User: The target is a histidine kinase/HSP90-like ATPase domain-containing protein from Bacillota, possibly just one domain of it.

Target sequence: MNRTYKLIVDNISENISLVRLNTSFIASRLDFNIEEIEDIKVSVSEAVNYQLNISEKTEIEFLITNNEIQIDVINENLHKKEMNGTSDKFAKMILETLMDKVVFGEKKIHLSKKLKD

Starting minibinder: DLIEEYKKLVKENAKEFSERDLLMYEYALEAIETIKKSTDPEIVEYAMLAFKKLLKIIKRYQKTEEEIKIAKVLEKILEEFENR

The two are predicted to dock like this:
């Protein structure tokens, strides 16, 4: 049975700890180990930080399947962010070391991690 | 040269590392090369931040003697960059 969670908070740095706490709880619904839960938490906070201050709200959607967590960090203005090619490259590189899939879309950053055998 | 020592350690032990570990080491090297080659202070700042974050992740996953040695070489490289 797939489970969906939504979190909408003001897009301010103070709320990043709230995002991490909720991410930890949601990710713990799968049998990820401590290191994997930390990866997921860090990834979500990095994605939120990447788009900090370009909209009023941060919206995060989580989808939990039997063996995968999928996370969309949504910002309608993401495509409007002034792009420094180097900064964007490194942000994506960091996320790629933590998550199995990382996609920078026009209005969201998509992250996913699967349970290992 | 610490960077050449790093490259050698990664190459010599490559079969011991997962795809994720090799990716971390490749990305750390890319950050290092950007710091070393760029004349743009803003680019250097972004690469330094990325290098520090990657090193933190690498240290969290280190387990074997080889991985610990690699992380120590990276720490020395960071120290050199911070002291320049």
């Amino acid at each position: 049975m797939n489970r969906t969670y939504k979190l909408i908070v003001d897009n301010i740095s103070e709320n990043i700890s709230l995002v991490r706490l909720n991410t930890s709880f949601i990710a713990s619904r799968l049998d990820f180990n401590i290191e994997e839960i930390e990866d997921i938490k860090v990834s979500v906070s990095e994605a939120v930080n990447y788009q900090l201050n370009i909209s009023e709200k941060t919206e995060i959607e989580f989808l939990i399947t039997n063996n995968e967590i999928q996370i969309d960090v949504i910002n309608e203005n993401l495509h409007k962010k002034e792009m420094n090619g180097t900064s964007d490259k490194f942000a994506k590189m960091i996320l790629e070391t933590l998550m199995d899939k990382v996609v920078f879309g026009e209005k969201k950053i998509h992250l996913s991690k699967k349970l290992k055998d | 040269d610490l960077i050449e020592e790093y490259k050698k350690l990664v190459k010599e032990n490559a079969k011991e590392f997962s795809e994720r570990d090799l990716l971390m080491y490749e990305y750390a090297l890319e950050a290092i090369e950007t710091i070393k080659k760029s004349t743009d202070p803003e680019i250097v700042e972004y690469a330094m931040l990325a290098f520090k974050k990657l090193l933190k992740i690498i240290k969290r996953y280190q387990k074997t003697e080889e991985e610990i040695k690699i992380a120590k070489v990276l720490e020395k490289i960071l120290e050199e960059f911070e002291n320049r």

Advisor: All structures and binding effects discussed here are predicted by computation, and none is measured.

User: The first step is p.Tyr27Trp, in the binder's second helix. What happens?

Advisor: It is predicted to be very damaging. Tyr27 lies against the target's Met93 and Thr97 and hydrogen-bonds to Glu96. Tryptophan keeps only Met93, and nearby binder contacts also disappear, suggesting that the larger ring fits poorly and cannot replace the hydroxyl.

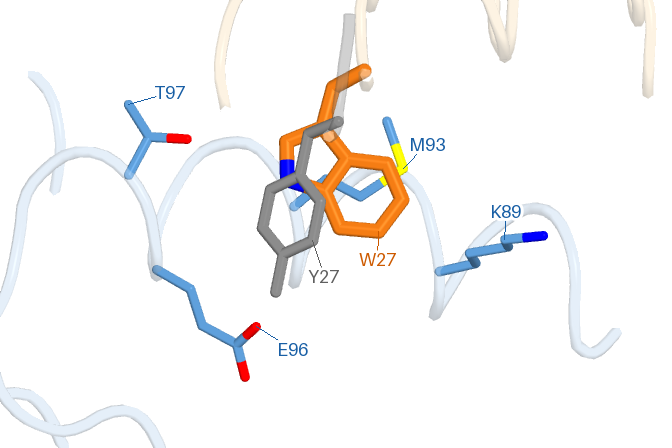
p.Tyr27Trp near target Met93, Glu96 and Thr97, with the old side chain gray, the new one orange and target residues blue. Here and below, any dashes link polar atoms that lie close in one sampled model; the text counts only contacts that most of the models share.

User: What about p.Tyr61Phe, in the third helix?

Advisor: That scores below the reference, still the starting design. Tyr61 touches the target's Glu35 and Asp39, hydrogen-bonding to the latter. Phenylalanine lacks the hydroxyl and only grazes both, so this acidic patch seems to prefer a polar partner.

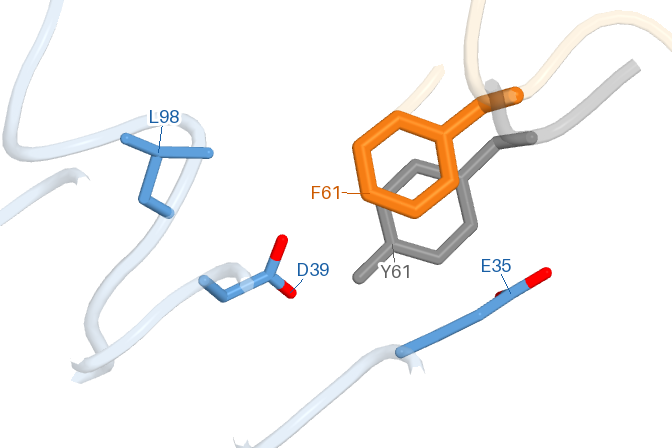
p.Tyr61Phe with target Glu35 and Asp39.

User: And p.Ile57Pro, in the same helix?

Advisor: The prediction puts it far behind. Proline retains isoleucine's contact with target Leu98 and adds Thr97, but binder Arg20 trades its salt bridge to Asp39 for one to Asp100, and other contacts are lost. Proline has no backbone NH and probably distorts the helix.

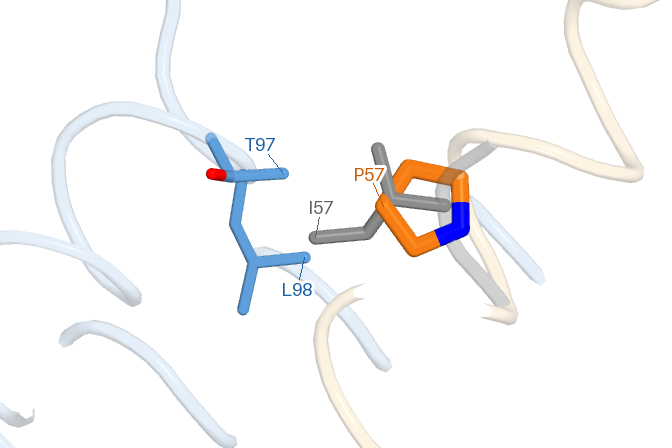
p.Ile57Pro with target Thr97 and Leu98, the old binder laid onto the new pose.

User: How does p.Arg20Tyr + p.Ala50Tyr fare, in helices two and three?

Advisor: The pair is predicted to be deleterious. Tyr20 keeps arginine's hydrogen bond to the target's Thr97 backbone but loses the Asp39 salt bridge. Where Ala50 touches only Phe90, tyrosine also reaches Met93, Ile94 and Thr97. The pose shifts, perhaps to accommodate that bulk, though neither substitution is isolated.

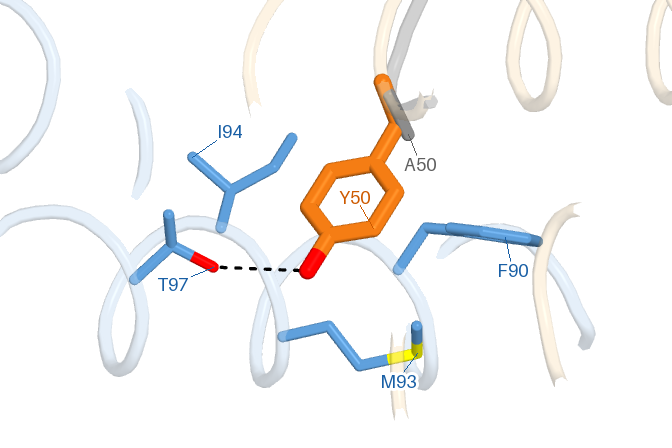
p.Ala50Tyr with target Phe90, Met93, Ile94 and Thr97, the old binder laid onto the new pose.

User: What does p.Arg20Lys + p.Glu30Pro do, both in helix two?

Advisor: Together they are predicted to be neutral, and the reference stays. Lysine reproduces arginine's contacts with target Asp39 and Thr97, and likewise sits near the positive Lys113. Pro30 still touches Met93 but gives up glutamate's salt bridge to Lys89.

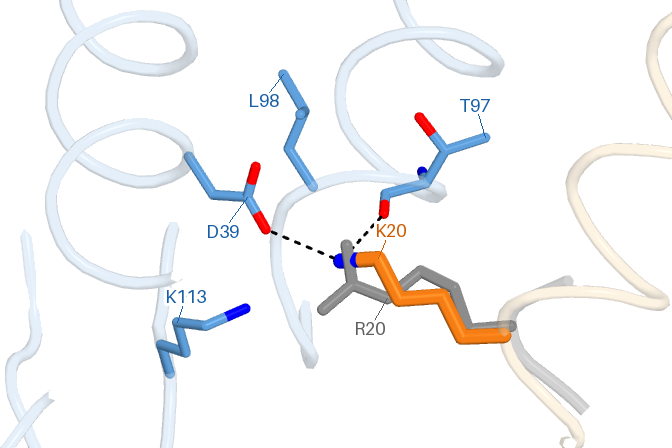
p.Arg20Lys with target Asp39, Thr97 and Lys113.

User: And p.Arg20Lys alone?

Advisor: It comes out ahead in the prediction and becomes the reference, implying that Pro30 cancels a gain. Here Lys20 only brushes target Thr97 and Leu98, without the Asp39 bridge or the close approach to Lys113, while the binder's loop residue Lys63 pairs with Glu35. Less repulsion might help, but lysine's placement varies between models, so the reason is uncertain.

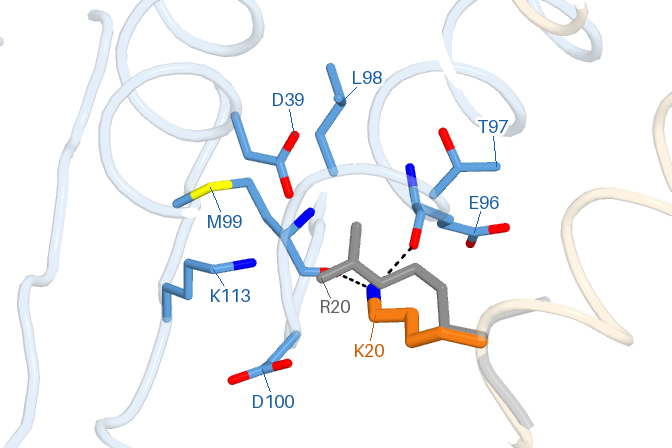
p.Arg20Lys with target Asp39, Thr97, Leu98 and Lys113.

User: Next is p.Arg60Met, in helix three.

Advisor: This is predicted to be very harmful. Arg60 rests against target Glu38 and forms a salt bridge with Asp39. Methionine makes only glancing contact with Glu38 and Val42, and binder Tyr61 loses its packing against Asp39. A long but uncharged side chain appears insufficient among these carboxylates.

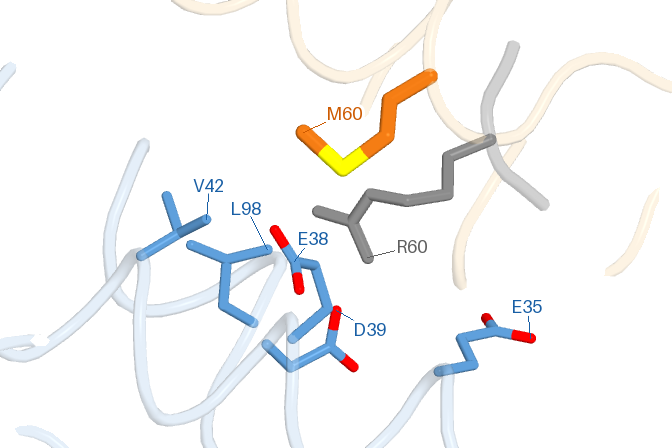
p.Arg60Met with target Glu38, Asp39 and Val42.

User: How about p.Glu30Ala + p.Lys63Arg?

Advisor: It scores below the reference. Alanine loses the salt bridge to target Lys89 and hardly reaches Met93 or Phe90, while Arg63 preserves the bridge to Glu35. Position 30 is the likelier cause, although the two change together.

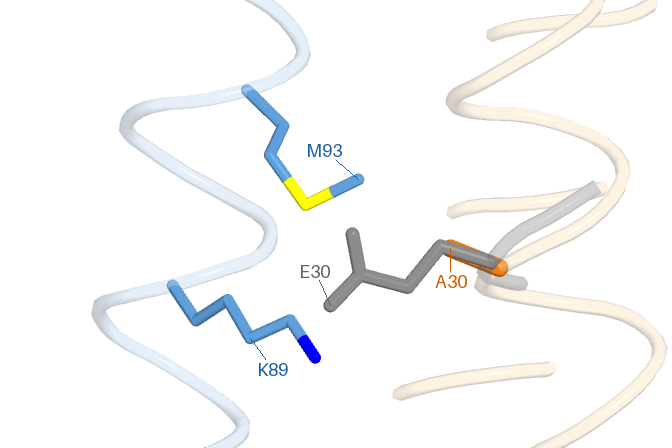
p.Glu30Ala with target Lys89 and Met93.

User: What follows from p.Lys20Asp + p.Tyr46Trp?

Advisor: The design falls far behind in the prediction. Asp20 loses even lysine's light contact and brings negative charge toward an acidic surface. In helix three, Tyr46 touches target Asn84 and Ser87, but tryptophan keeps only Ser87. Binder Lys63 also loses its bridge to Glu35. Either substitution could be responsible.

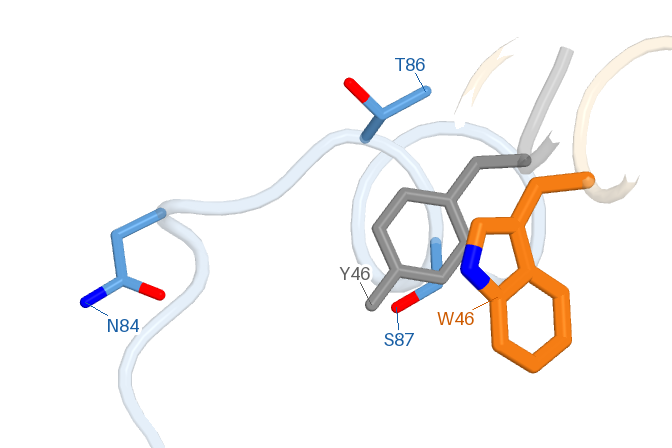
p.Tyr46Trp with target Asn84 and Ser87.

User: And p.Tyr46Ile + p.Glu66Ile?

Advisor: These are predicted to be beneficial, and both enter the reference. Ile46 sits against target Thr86 and Ser87 in place of Asn84 and Ser87, while binder Ile43 eases off Thr86. Position 66, in helix four, has no lasting target contact before or after. A compact side chain may suit position 46, but an indirect effect of Ile66 is also possible.

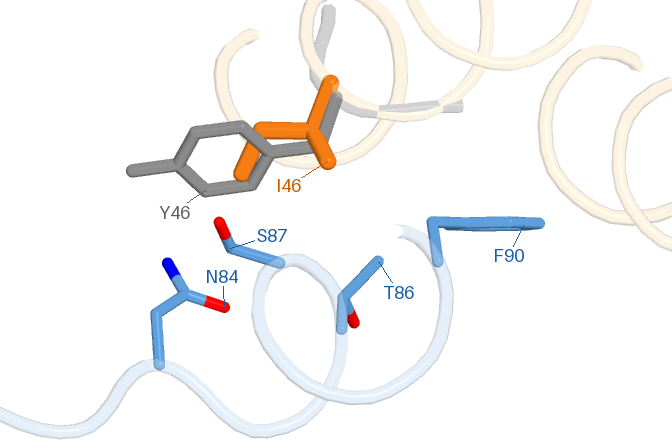
p.Tyr46Ile with target Asn84, Thr86 and Ser87.

User: What about p.Met24Ala + p.Tyr61Lys?

Advisor: The pair scores above the reference and replaces it. In helix two, Ala24 keeps methionine's contact with target Thr97. Lys61 still touches Glu35 and replaces tyrosine's hydrogen bond to Asp39 with a salt bridge. Binder Lys20 now lies against Thr97 and hydrogen-bonds to the backbone of Glu96 and Met99. Better charge pairing and extra room for Lys20 are both plausible, and the credit cannot be divided.

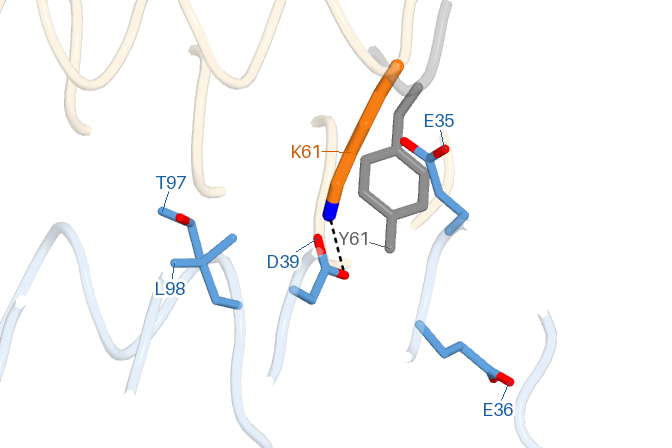
p.Tyr61Lys with target Glu35 and Asp39.

User: How does p.Lys53Arg + p.Arg60Asp do, both in helix three?

Advisor: It is predicted to be severely deleterious. Arg53 retains lysine's salt bridge to target Glu46 and its contact with Ile94. Arg60, which in this reference bridges both Glu35 and Asp39, becomes an aspartate with no stable contact. Reversing that charge probably dominates.

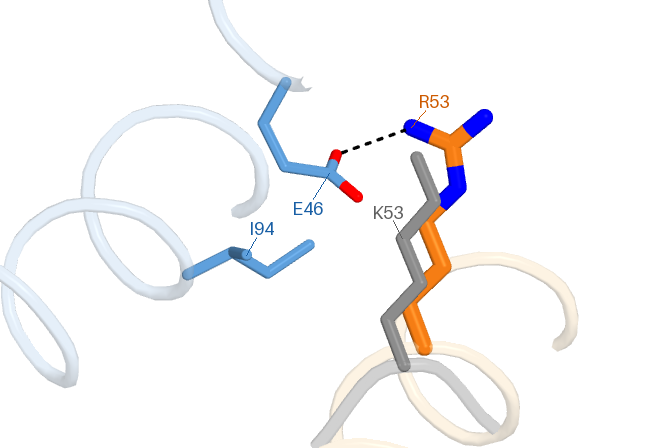
p.Lys53Arg with target Glu46 and Ile94.

User: And p.Tyr27Glu + p.Arg60Lys?

Advisor: This scores far below the reference. Binder Glu27 keeps target Met93 but loses Thr97, and its negative charge lies beside Glu96, where tyrosine makes a hydrogen bond. Lys60 pairs with Glu38 instead of Glu35 and Asp39. Both changes look costly, so whether lysine alone would serve at 60 remains open.

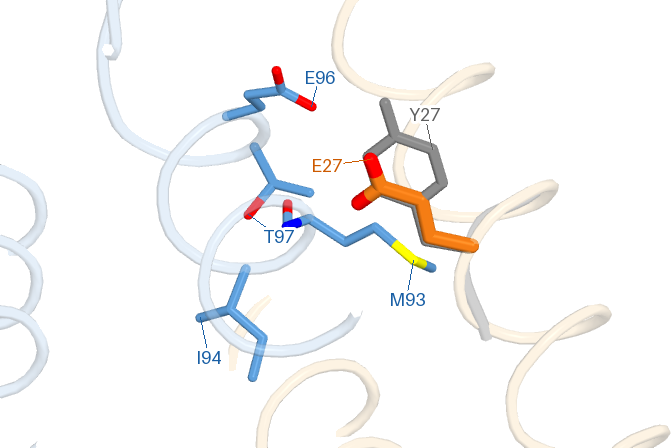
p.Tyr27Glu with target Met93, Glu96 and Thr97.

User: What about p.Glu16Lys + p.Lys72Gln, in helices one and four?

Advisor: They are predicted to be tolerated, with about the same result as the reference, and are not kept. Neither position holds a target contact before or after, which may explain why their charges matter little.

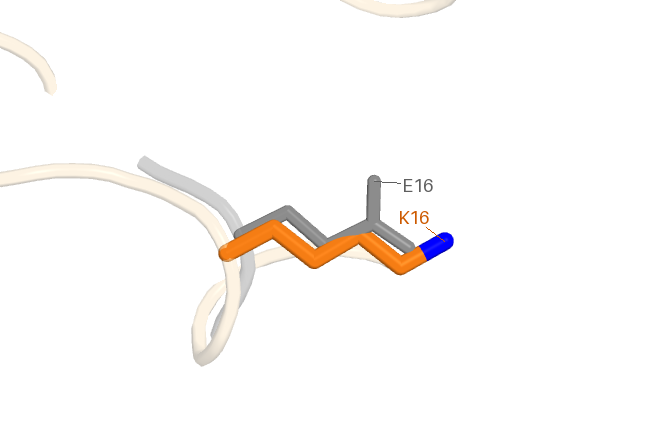
p.Glu16Lys, with no target residue close enough to be drawn.

User: Next is p.Ile43Tyr, in helix three.

Advisor: It comes out behind in the prediction. Ile43 only skims target Thr86, whereas tyrosine settles against it. The added contact does not explain the decline.

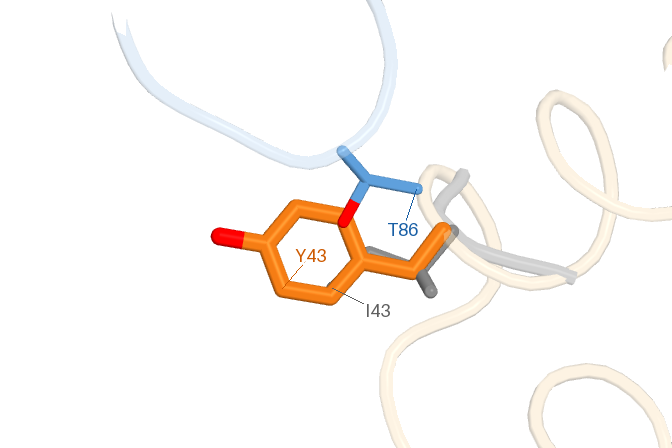
p.Ile43Tyr with target Thr86.

User: What happens with p.Glu30Val + p.Arg60His?

Advisor: The combination is predicted to be highly damaging, and the binder adopts a different pose. Val30 touches target Lys89 and Met93 but cannot form a salt bridge. His60, shorter than arginine and mostly uncharged, loses hold of Glu35, Glu38 and Asp39. Removing charge pairs on both helices may unsettle the docking.

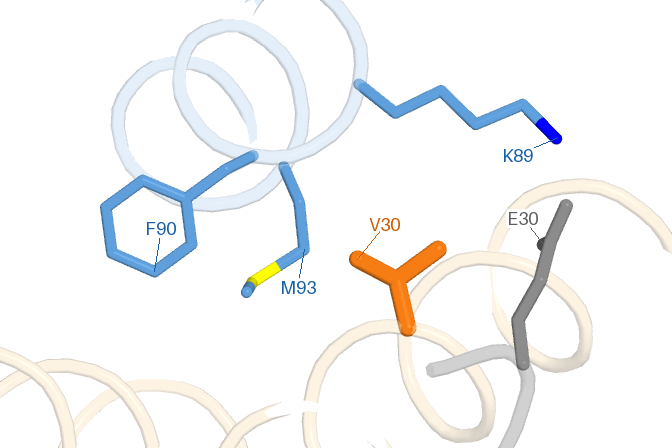
p.Glu30Val with target Lys89, Phe90 and Met93.

User: And p.Lys61Ile?

Advisor: That is predicted to be harmful. Isoleucine keeps the contact with target Glu35 but loses the Asp39 salt bridge. Together with the phenylalanine result, this suggests that position 61 needs a group able to bond with Asp39.

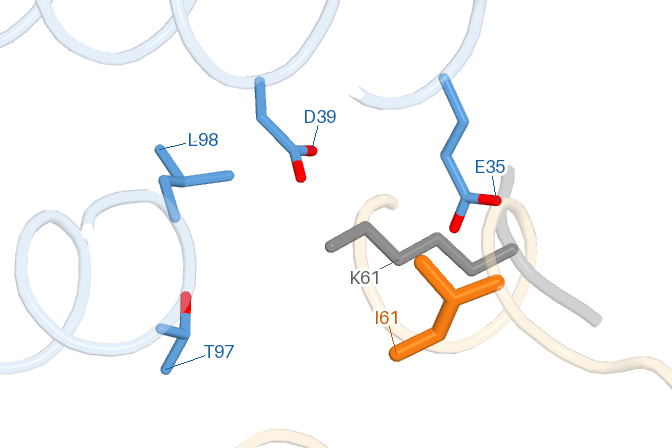
p.Lys61Ile with target Glu35 and Asp39.

User: How about p.Ala47Arg + p.Leu54Asp, both in helix three?

Advisor: It lands far behind in the prediction, in a different pose. Binder Ala47 and Leu54 lie against target Phe90 and Ile94, respectively. Arg47 instead pairs with the target's Glu46, and Asp54 ends up against Phe90. Burying charges on this hydrophobic patch is probably too costly, though their separate effects are unknown.

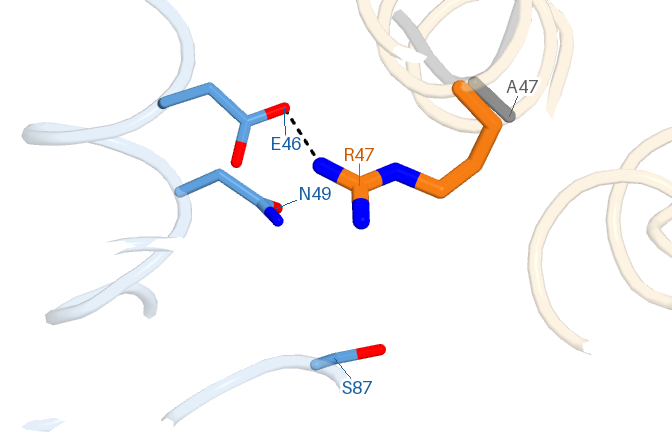
p.Ala47Arg with target Glu46, Asn49 and Ser87, the old binder laid onto the new pose.

User: What does p.Lys20Met + p.Ala24Leu give?

Advisor: It scores below the reference. Met20 touches target Thr97 and Leu98 but cannot make lysine's hydrogen bonds to the Glu96 and Met99 backbone. Leu24 contacts Thr97 just as alanine does. The lost bonds are a likely cause, although leucine's bulk may contribute.

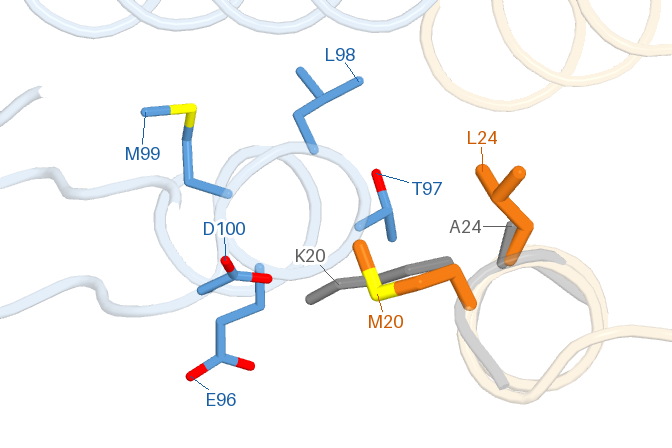
p.Lys20Met + p.Ala24Leu with target Glu96, Thr97, Leu98 and Met99.

User: Which design is best overall, and what does this target want from a binder?

Advisor: The best carries p.Arg20Lys + p.Met24Ala + p.Tyr46Ile + p.Tyr61Lys + p.Glu66Ile. It comes out far ahead of the start in the prediction, with a confidently modelled interface.

Final sequence: DLIEEYKKLVKENAKEFSEKDLLAYEYALEAIETIKKSTDPEIVEIAMLAFKKLLKIIKRKQKTEIEIKIAKVLEKILEEFENR

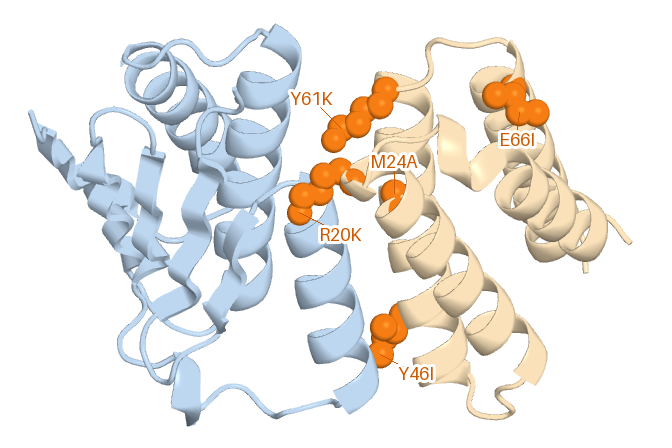
The final complex, with the target pale blue, the binder pale orange and side chains that differ from the start as orange spheres.

The predictions favor a binder whose second and third helices cover the target's hydrophobic patch and pair with the charges around it. Binder Ala31, Thr34, Ala47 and Ala50 fit against target Phe90, while binder Leu54 and Ile57 cover Ile94 and Leu98. Tyrosine suits position 27, where it combines packing against target Met93 and Thr97 with a hydrogen bond to Glu96.

The target's Glu35, Glu38 and Asp39 call for positive partners, with arginine favored at binder position 60 and lysine at 61. Every design that replaces Arg60 is predicted to be far worse, although only methionine is tried alone. Elsewhere, binder Lys53 pairs with target Glu46, binder Glu30 with target Lys89, and binder Lys20 with the target backbone at Glu96 and Met99. The smaller Ala24 and Ile46 accompany predicted gains, each alongside another substitution.

The predictions argue against purely hydrophobic side chains at binder positions 60 and 61, proline at 57, tryptophan at 27 and tyrosine at 43. With less certainty, since the evidence comes from paired substitutions, they disfavor acids at 20, 27 and 60, charges at 47 and 54, and bulky rings at 46 and 50.